# Designing a nanobody against cobyric acid synthase

The target is the GATase cobBQ-type domain of cobyric acid synthase from Mycobacterium sp.

Target sequence: GLRVAAVRLPRISNSTDIEALACEPGVTVRWVTDPADVADADVVVLPGTKATVADLQWLRTAGLAEPIAAHAGAGRPLLGICGGFQMLCRHIDDAVESRAGRVDGLGLLDADIAFAAEKTLRHRTTPLQGYEIHHGQVTRCAADDWAGIGVRRDAVYGTHWHGLFDNDGF

Starting nanobody: QWQLVESGGGLVQAGGSLRLSCTASGFSVSKNGFGWYRQTAGNEREWVAFINKGGSTNYADSVKGRFTISRDNAKNTVYLQMNSLKPEDTAVYYCAAADYEEVTLSWGQGTPVTVSS

Here is the predicted structure of the unmutated complex.
Amino acid sequence: GLRVAAVRLPRISNSTDIEALACEPGVTVRWVTDPADVADADVVVLPGTKATVADLQWLRTAGLAEPIAAHAGAGRPLLGICGGFQMLCRHIDDAVESRAGRVDGLGLLDADIAFAAEKTLRHRTTPLQGYEIHHGQVTRCAADDWAGIGVRRDAVYGTHWHGLFDNDGF
Amino acid sequence: QWQLVESGGGLVQAGGSLRLSCTASGFSVSKNGFGWYRQTAGNEREWVAFINKGGSTNYADSVKGRFTISRDNAKNTVYLQMNSLKPEDTAVYYCAAADYEEVTLSWGQGTPVTVSS
């Protein structure tokens, strides 16, 4: 079966996307914090977080940035959802959540994020259904479009959509 | 309970060196990831250097080649050797440890470093 490592961030905002994925036949999801547990995964997921910049600090201090980059460099799928997507970008400009100002992301997607004071909240209906709720806005993107729901670069994917794993055929 | 205590800060002239220490209690430095951060008043804490439990190190571009992170398991201590110091290195330096089980980040109280021109 497919082995998914979901990174257990300190302040995960919405675990339902990961729970939906865990319900899929042939998929095993493990919540991981140890860098060694990333190495044997088929897919790595960075979930949404209530505190993107603070949890990025934890992720780096825990030593997870290097195995995540190696996973992506090996061409194995890496998905960031909402705050997790924002972590994968090149720069994060945060005057709202943490008041940290401009912070370097993991740089695995060539895109920049700025946090707006007002949230984006909308339901999205394409061939897929989902919704967005986030302060982060993409302000610059040199990454490729991912099916109208996010961005991608090679095997690295990022989206602000939630609920994608509830869609048949996804 | 996890505690981290920084020491070794002080006043130094540009071009000089300092070694910061971060002594851990309540857990082993050999089994955790550690980082050094720095902060000036009114600004964000800035990442400086990391060492993971496997011993791999990483550095911010602004300090590569000048700073070295290391650890001494016998003293349960992580170090930051700071060479070729510049006035822009002036900050309060903090160490941090990642707790893999509780999924938290523990911080020390900070040690001030001033680099005069």

Numbering is sequential along each chain and follows no antibody scheme. All structures and binding effects are computed estimates, untested by experiment.

The site centers on target helix residues Q57, W58, T61 and A62. In the binder's CDR3, A98 and L105 rest against this stretch, while V103 nestles among target R8, L9, P10, T33 and W58. In CDR2, K53 forms a salt bridge with target D34, and N58 a hydrogen bond with target E66. Framework Y37 hydrogen-bonds to target Q57 and T61.

Each trial modifies the reference, the best design so far, which is initially the starting nanobody.

## Trial 1: F34->L + G54->S + N58->Y

The binder carrying F34->L + G54->S + N58->Y is predicted to underperform the reference. Beforehand, CDR1 F34 grazes target T61, CDR2 G54 has no steady partner, and N58 bonds to target E66. The variant has no reliable modeled placement, and no single change can be blamed. None is kept.

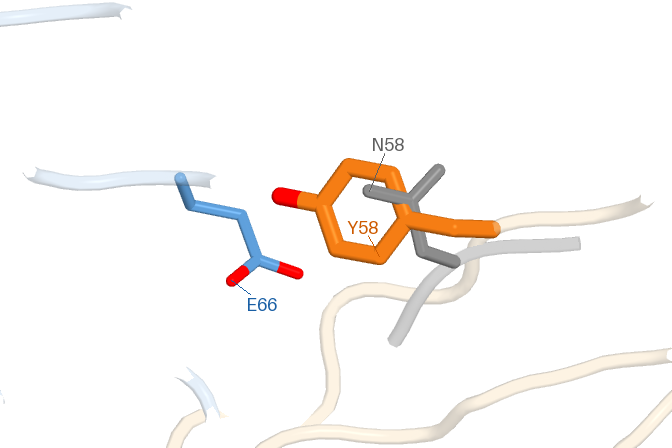
N58->Y near target E66, with the old side chain gray, the new one orange and the target blue. Each close-up shows one of several predicted models, with close polar atoms joined by dashes; the text follows the consensus of the predictions, so the two can differ.

## Trial 2: N52->S

Introducing N52->S is expected to lower binding. This CDR2 asparagine only brushes target G63, and the serine variant cannot be placed with confidence, so the contacts leave the loss unexplained. The reference stands.

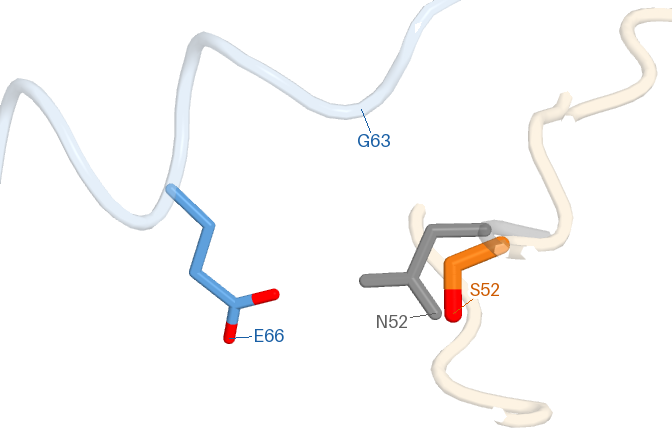
N52->S beside target G63 and E66.

## Trial 3: L105->V

The L105->V variant is modeled to associate less readily than the reference. Leucine lies against target Q57, W58 and T61. The new arrangement is uncertain, but the shorter valine probably cannot span that surface. Leucine stays.

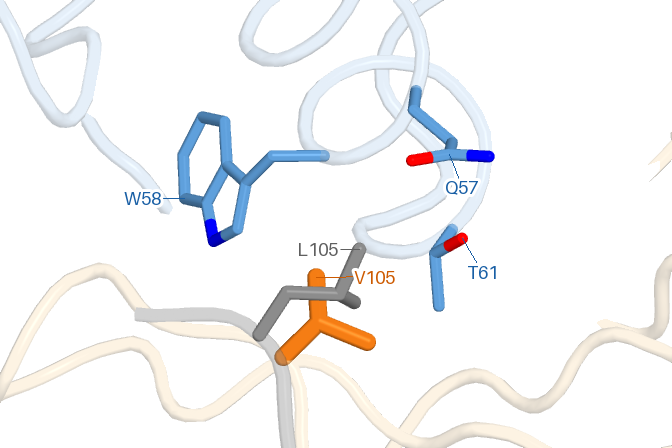
L105->V with target Q57, W58 and T61.

## Trial 4: V103->Y

Against the reference, V103->Y gives far weaker predicted binding. Valine fits among target R8, L9, P10, T33 and W58. A rigid aromatic ring may be too bulky for this niche, though no dependable pose confirms a clash. The change is dropped.

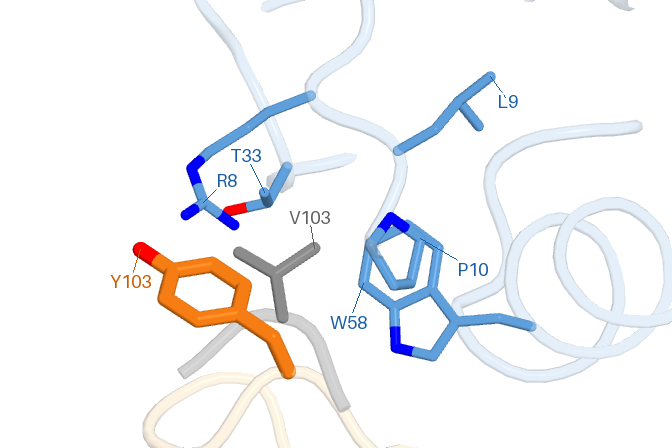
V103->Y amid target R8, L9, P10, T33 and W58.

## Trial 5: N58->E

The binder carrying N58->E roughly matches the reference in predicted binding. Glutamate gives up the hydrogen bond to target E66 and merely skims target A65, while binder A98 leaves target W58. Binder S56 now bonds to E66, and framework N43 and E44 gain packing, which may compensate. The reference is unchanged.

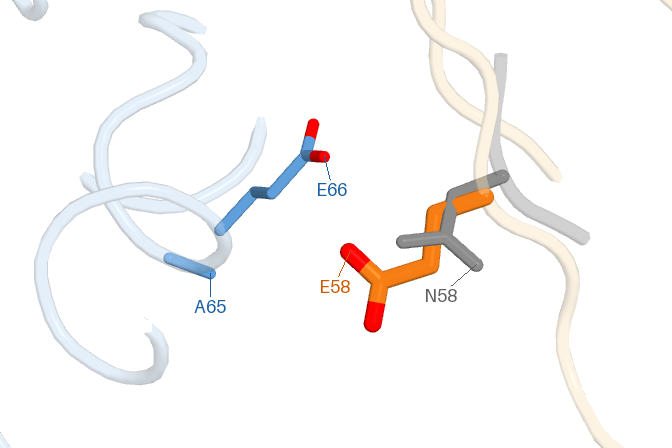
N58->E near target A65 and E66.

## Trial 6: S56->Y

Introducing S56->Y lowers computed binding. This CDR2 serine has no persistent target contact, and the variant's position is unresolved. A large ring may simply lack room here. Serine stays.

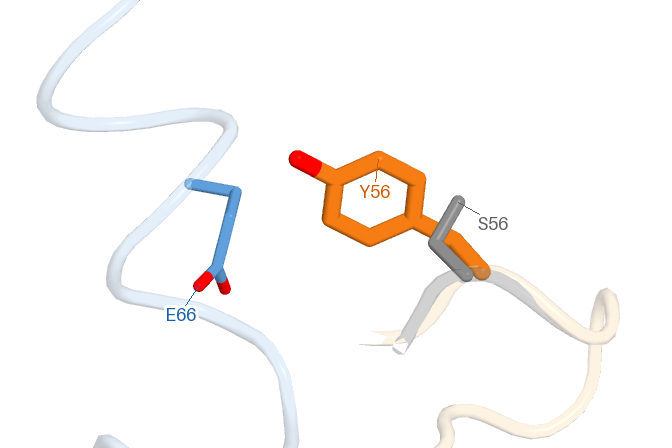
S56->Y near target E66.

## Trial 7: V103->M

The V103->M variant is expected to associate about as readily as the reference. Methionine touches the same target residues as valine, suggesting that a flexible chain adapts where tyrosine cannot. Framework E44 gains contacts, but the hydrogen bonds from binder N58 to target E66 and from binder Y100 to target T33 disappear. Valine is retained.

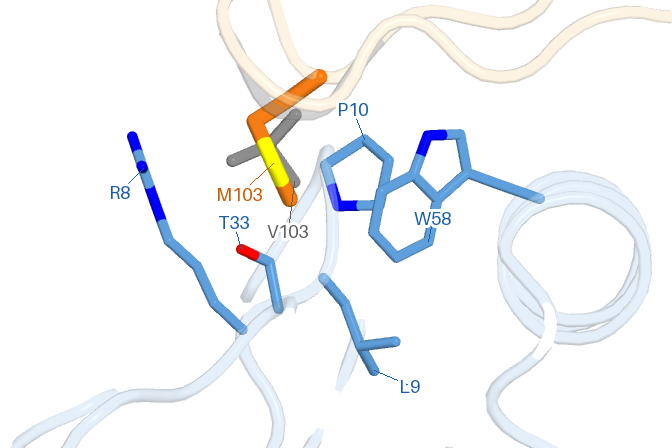
V103->M amid target R8, L9, P10, T33 and W58.

## Trial 8: F50->L + N52->S + N58->Y

Compared with the reference, F50->L + N52->S + N58->Y is predicted to bind tighter. The binder shifts, and these CDR2 positions engage the target helix. Where F50 only grazed target R60, L50 packs against Q57 and R60. Binder S52 takes over bonding to target E66, while Y58 lies against target R60, whose long, flat-tipped side chain suits an aromatic partner.

Framework W47 also meets target Q57, and K64 forms a salt bridge with target D104. Binder Y37 loses its hydrogen bonds and K53 its salt bridge. Since N52->S alone is unfavorable, its effect appears to depend on its neighbors. All three changes enter the new reference.

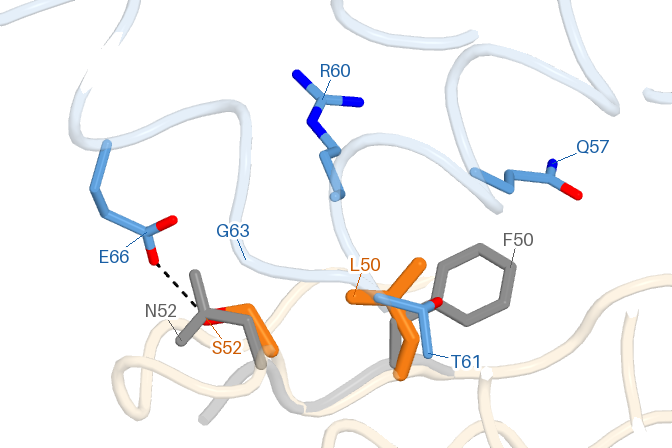
F50->L + N52->S with target Q57, R60, T61, G63 and E66, the old binder overlaid on the new pose.

## Trial 9: F34->N

The binder carrying F34->N falls short of the reference in modeled binding. Both side chains make only glancing contact with target T61. The framework gains contacts but brings binder R38 near the likewise positive target R99. That repulsion, or lost hydrophobic packing within the binder, could explain the decline. The change is discarded.

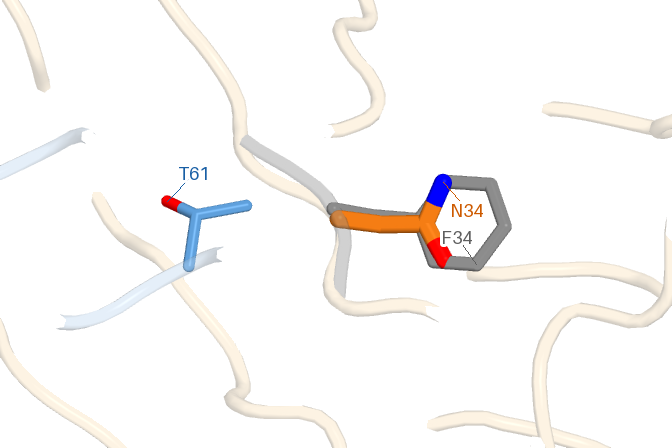
F34->N near target T61.

## Trial 10: D99->W

Introducing D99->W is predicted to lower binding sharply. This CDR3 aspartate scarcely contacts target W58, so lost contact explains little. The variant has no trustworthy pose, perhaps because tryptophan distorts the loop. Aspartate stays.

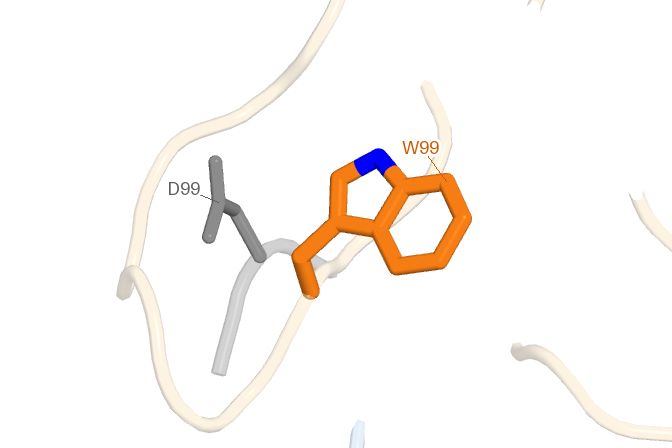
D99->W, with no target residue close enough to draw.

## Trial 11: T104->F

The T104->F variant is computed to associate far less readily than the reference. Binder T104, in CDR3, hydrogen-bonds through its backbone to target W58. Phenylalanine has the same backbone atoms, but its bulk may displace them; the model settles on no clear arrangement. Threonine is retained.

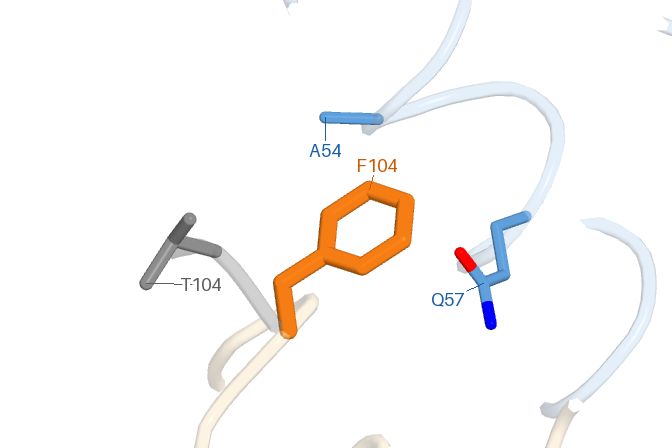
T104->F with target A54 and Q57, the old binder overlaid on the new pose.

## Trial 12: A98->S

Relative to the reference, A98->S gives much weaker expected binding. The alanine methyl sits against target T61 and A62. No reliable complex emerges with serine, but burying a hydroxyl without a partner is a plausible cost. Alanine stays.

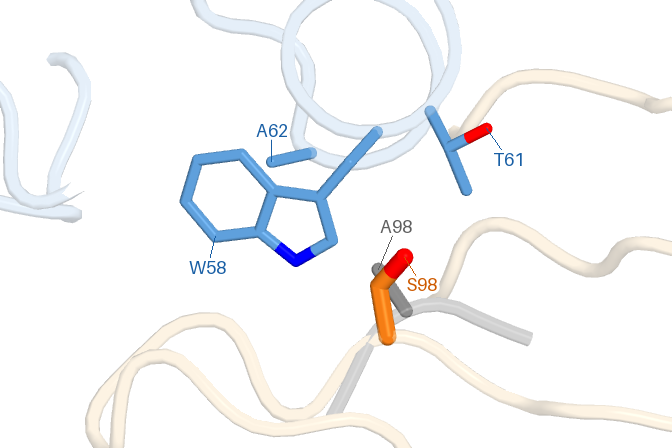
A98->S with target W58, T61 and A62.

## Trial 13: L50->F + K53->Y + V103->P

The binder carrying L50->F + K53->Y + V103->P is predicted to underperform the reference by a wide margin. In the reference, L50 rests on target Q57 and R60, K53 skirts target R60 through G63, and V103 fills its niche. Proline could bend CDR3 unfavorably, but the pose is uncertain and the effects cannot be separated. All are dropped.

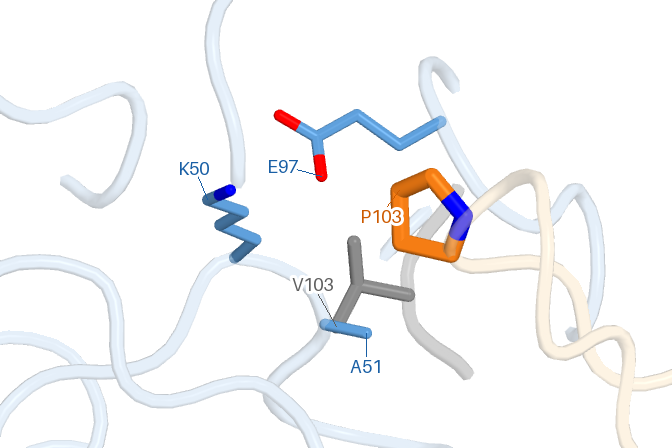
V103->P with target K50, A51 and E97, the old binder overlaid on the new pose.

## Trial 14: F34->L

Introducing F34->L raises predicted binding. Leucine, like phenylalanine, hardly reaches target T61, so the benefit seems indirect. Binder A98 regains packing against target W58, although K64 loses its salt bridge. Unlike asparagine, leucine may adjust the binder's interior while keeping it hydrophobic. The change joins the reference, showing that a member of an unfavorable combination, as in trial 1, can help in another setting.

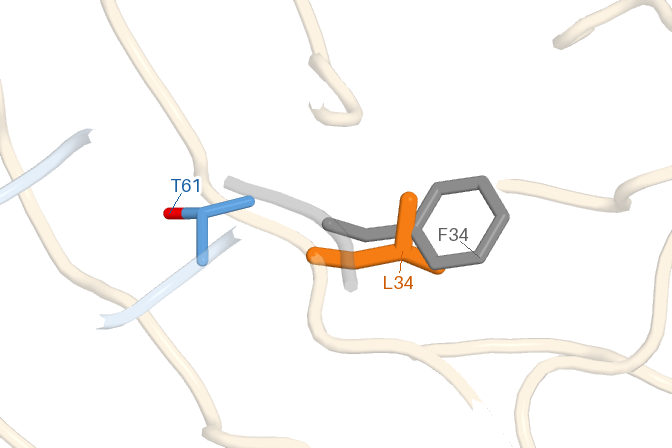
F34->L near target T61.

## Trial 15: G35->S

The G35->S variant is modeled to associate less readily than the reference. This CDR1 glycine lightly touches target T61, whereas serine packs against it and adds a hydrogen bond. However, the binder shifts: Y37 recovers its original contacts, W47 and L50 leave target Q57, and G33 loses its backbone bond to T61. The losses apparently outweigh the gains, and glycine stays.

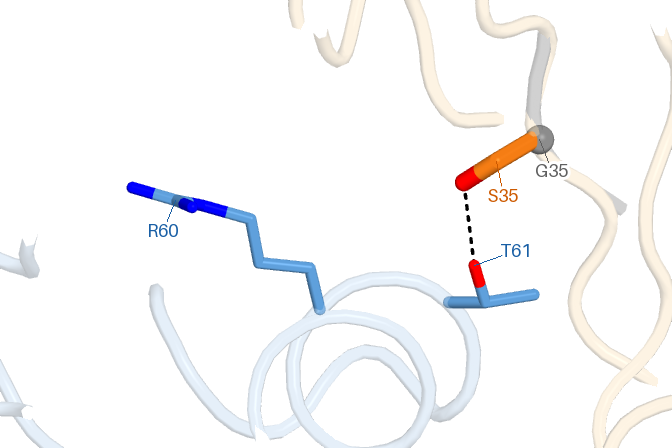
G35->S with target R60 and T61, the old binder overlaid on the new pose.

## Trial 16: G33->S

Against the reference, G33->S gives far weaker computed binding. The backbone-to-backbone hydrogen bond between this CDR1 glycine and target T61 gives way to faint contact with T61, A62 and G63. Again the pose shifts, engaging binder Y37 at the expense of W47 and L50 packing. There may be no room for a side chain so near the helix. The reference stands.

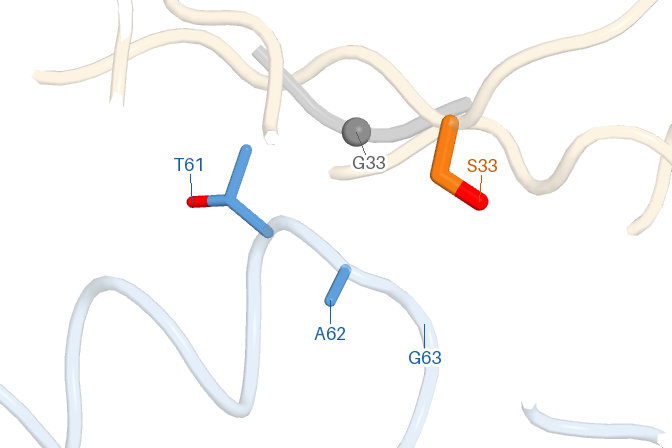
G33->S with target T61, A62 and G63.

## Trial 17: Y100->A

The binder carrying Y100->A is predicted to outperform the reference. This CDR3 tyrosine packs against target T33 and A62 and bonds to the A62 backbone; alanine instead bonds through its own backbone to T33. Elsewhere, binder K53 replaces G33 as the backbone partner of target T61, S56 bonds to target E66, and K64 recovers its salt bridge, while V103 loses contact with target T33. Removing the ring may let the binder settle into these polar contacts. The change is kept.

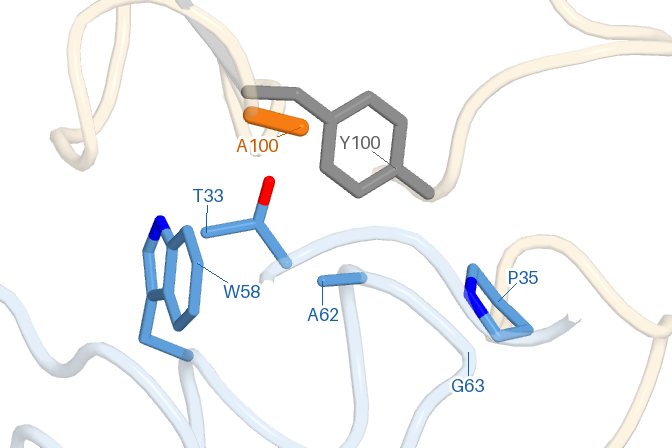
Y100->A with target T33, P35, W58, A62 and G63.

## The resulting design

The best design carries F34->L + F50->L + N52->S + N58->Y + Y100->A. Its interface is confidently modeled, and its predicted binding is far better than that of the starting nanobody.

Final sequence: QWQLVESGGGLVQAGGSLRLSCTASGFSVSKNGLGWYRQTAGNEREWVALISKGGSTYYADSVKGRFTISRDNAKNTVYLQMNSLKPEDTAVYYCAAADAEEVTLSWGQGTPVTVSS

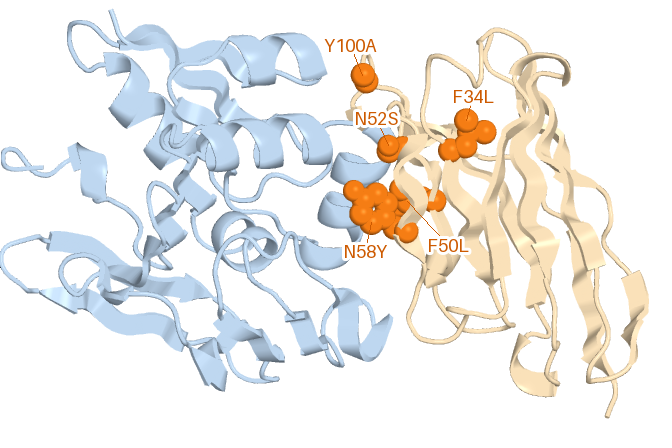
The final complex, with the target pale blue, the binder pale orange and side chains that differ from the start as orange spheres.

## What this target wants from a binder

The predictions favor a compact CDR3 around target W58: alanine at binder positions 98 and 100, valine or methionine at 103, threonine at 104 and leucine at 105. In CDR2, they favor a combination of L50 against target Q57, R60 and T61, an aromatic Y58 against target R60, and small hydroxyl groups at 52 and 56 facing target E66. Framework N43, W47 and K64 extend the interface to target R99, Q57 and D104, respectively, while leucine at binder 34 appears to help indirectly.

They disfavor aromatic replacements at binder positions 56, 99, 103 and 104, polar ones at 34 and 98, and a shorter side chain at 105. Binder positions 33 and 35 are best left as glycine, since even a new hydrogen bond can come with weaker predicted binding when the surrounding packing is displaced.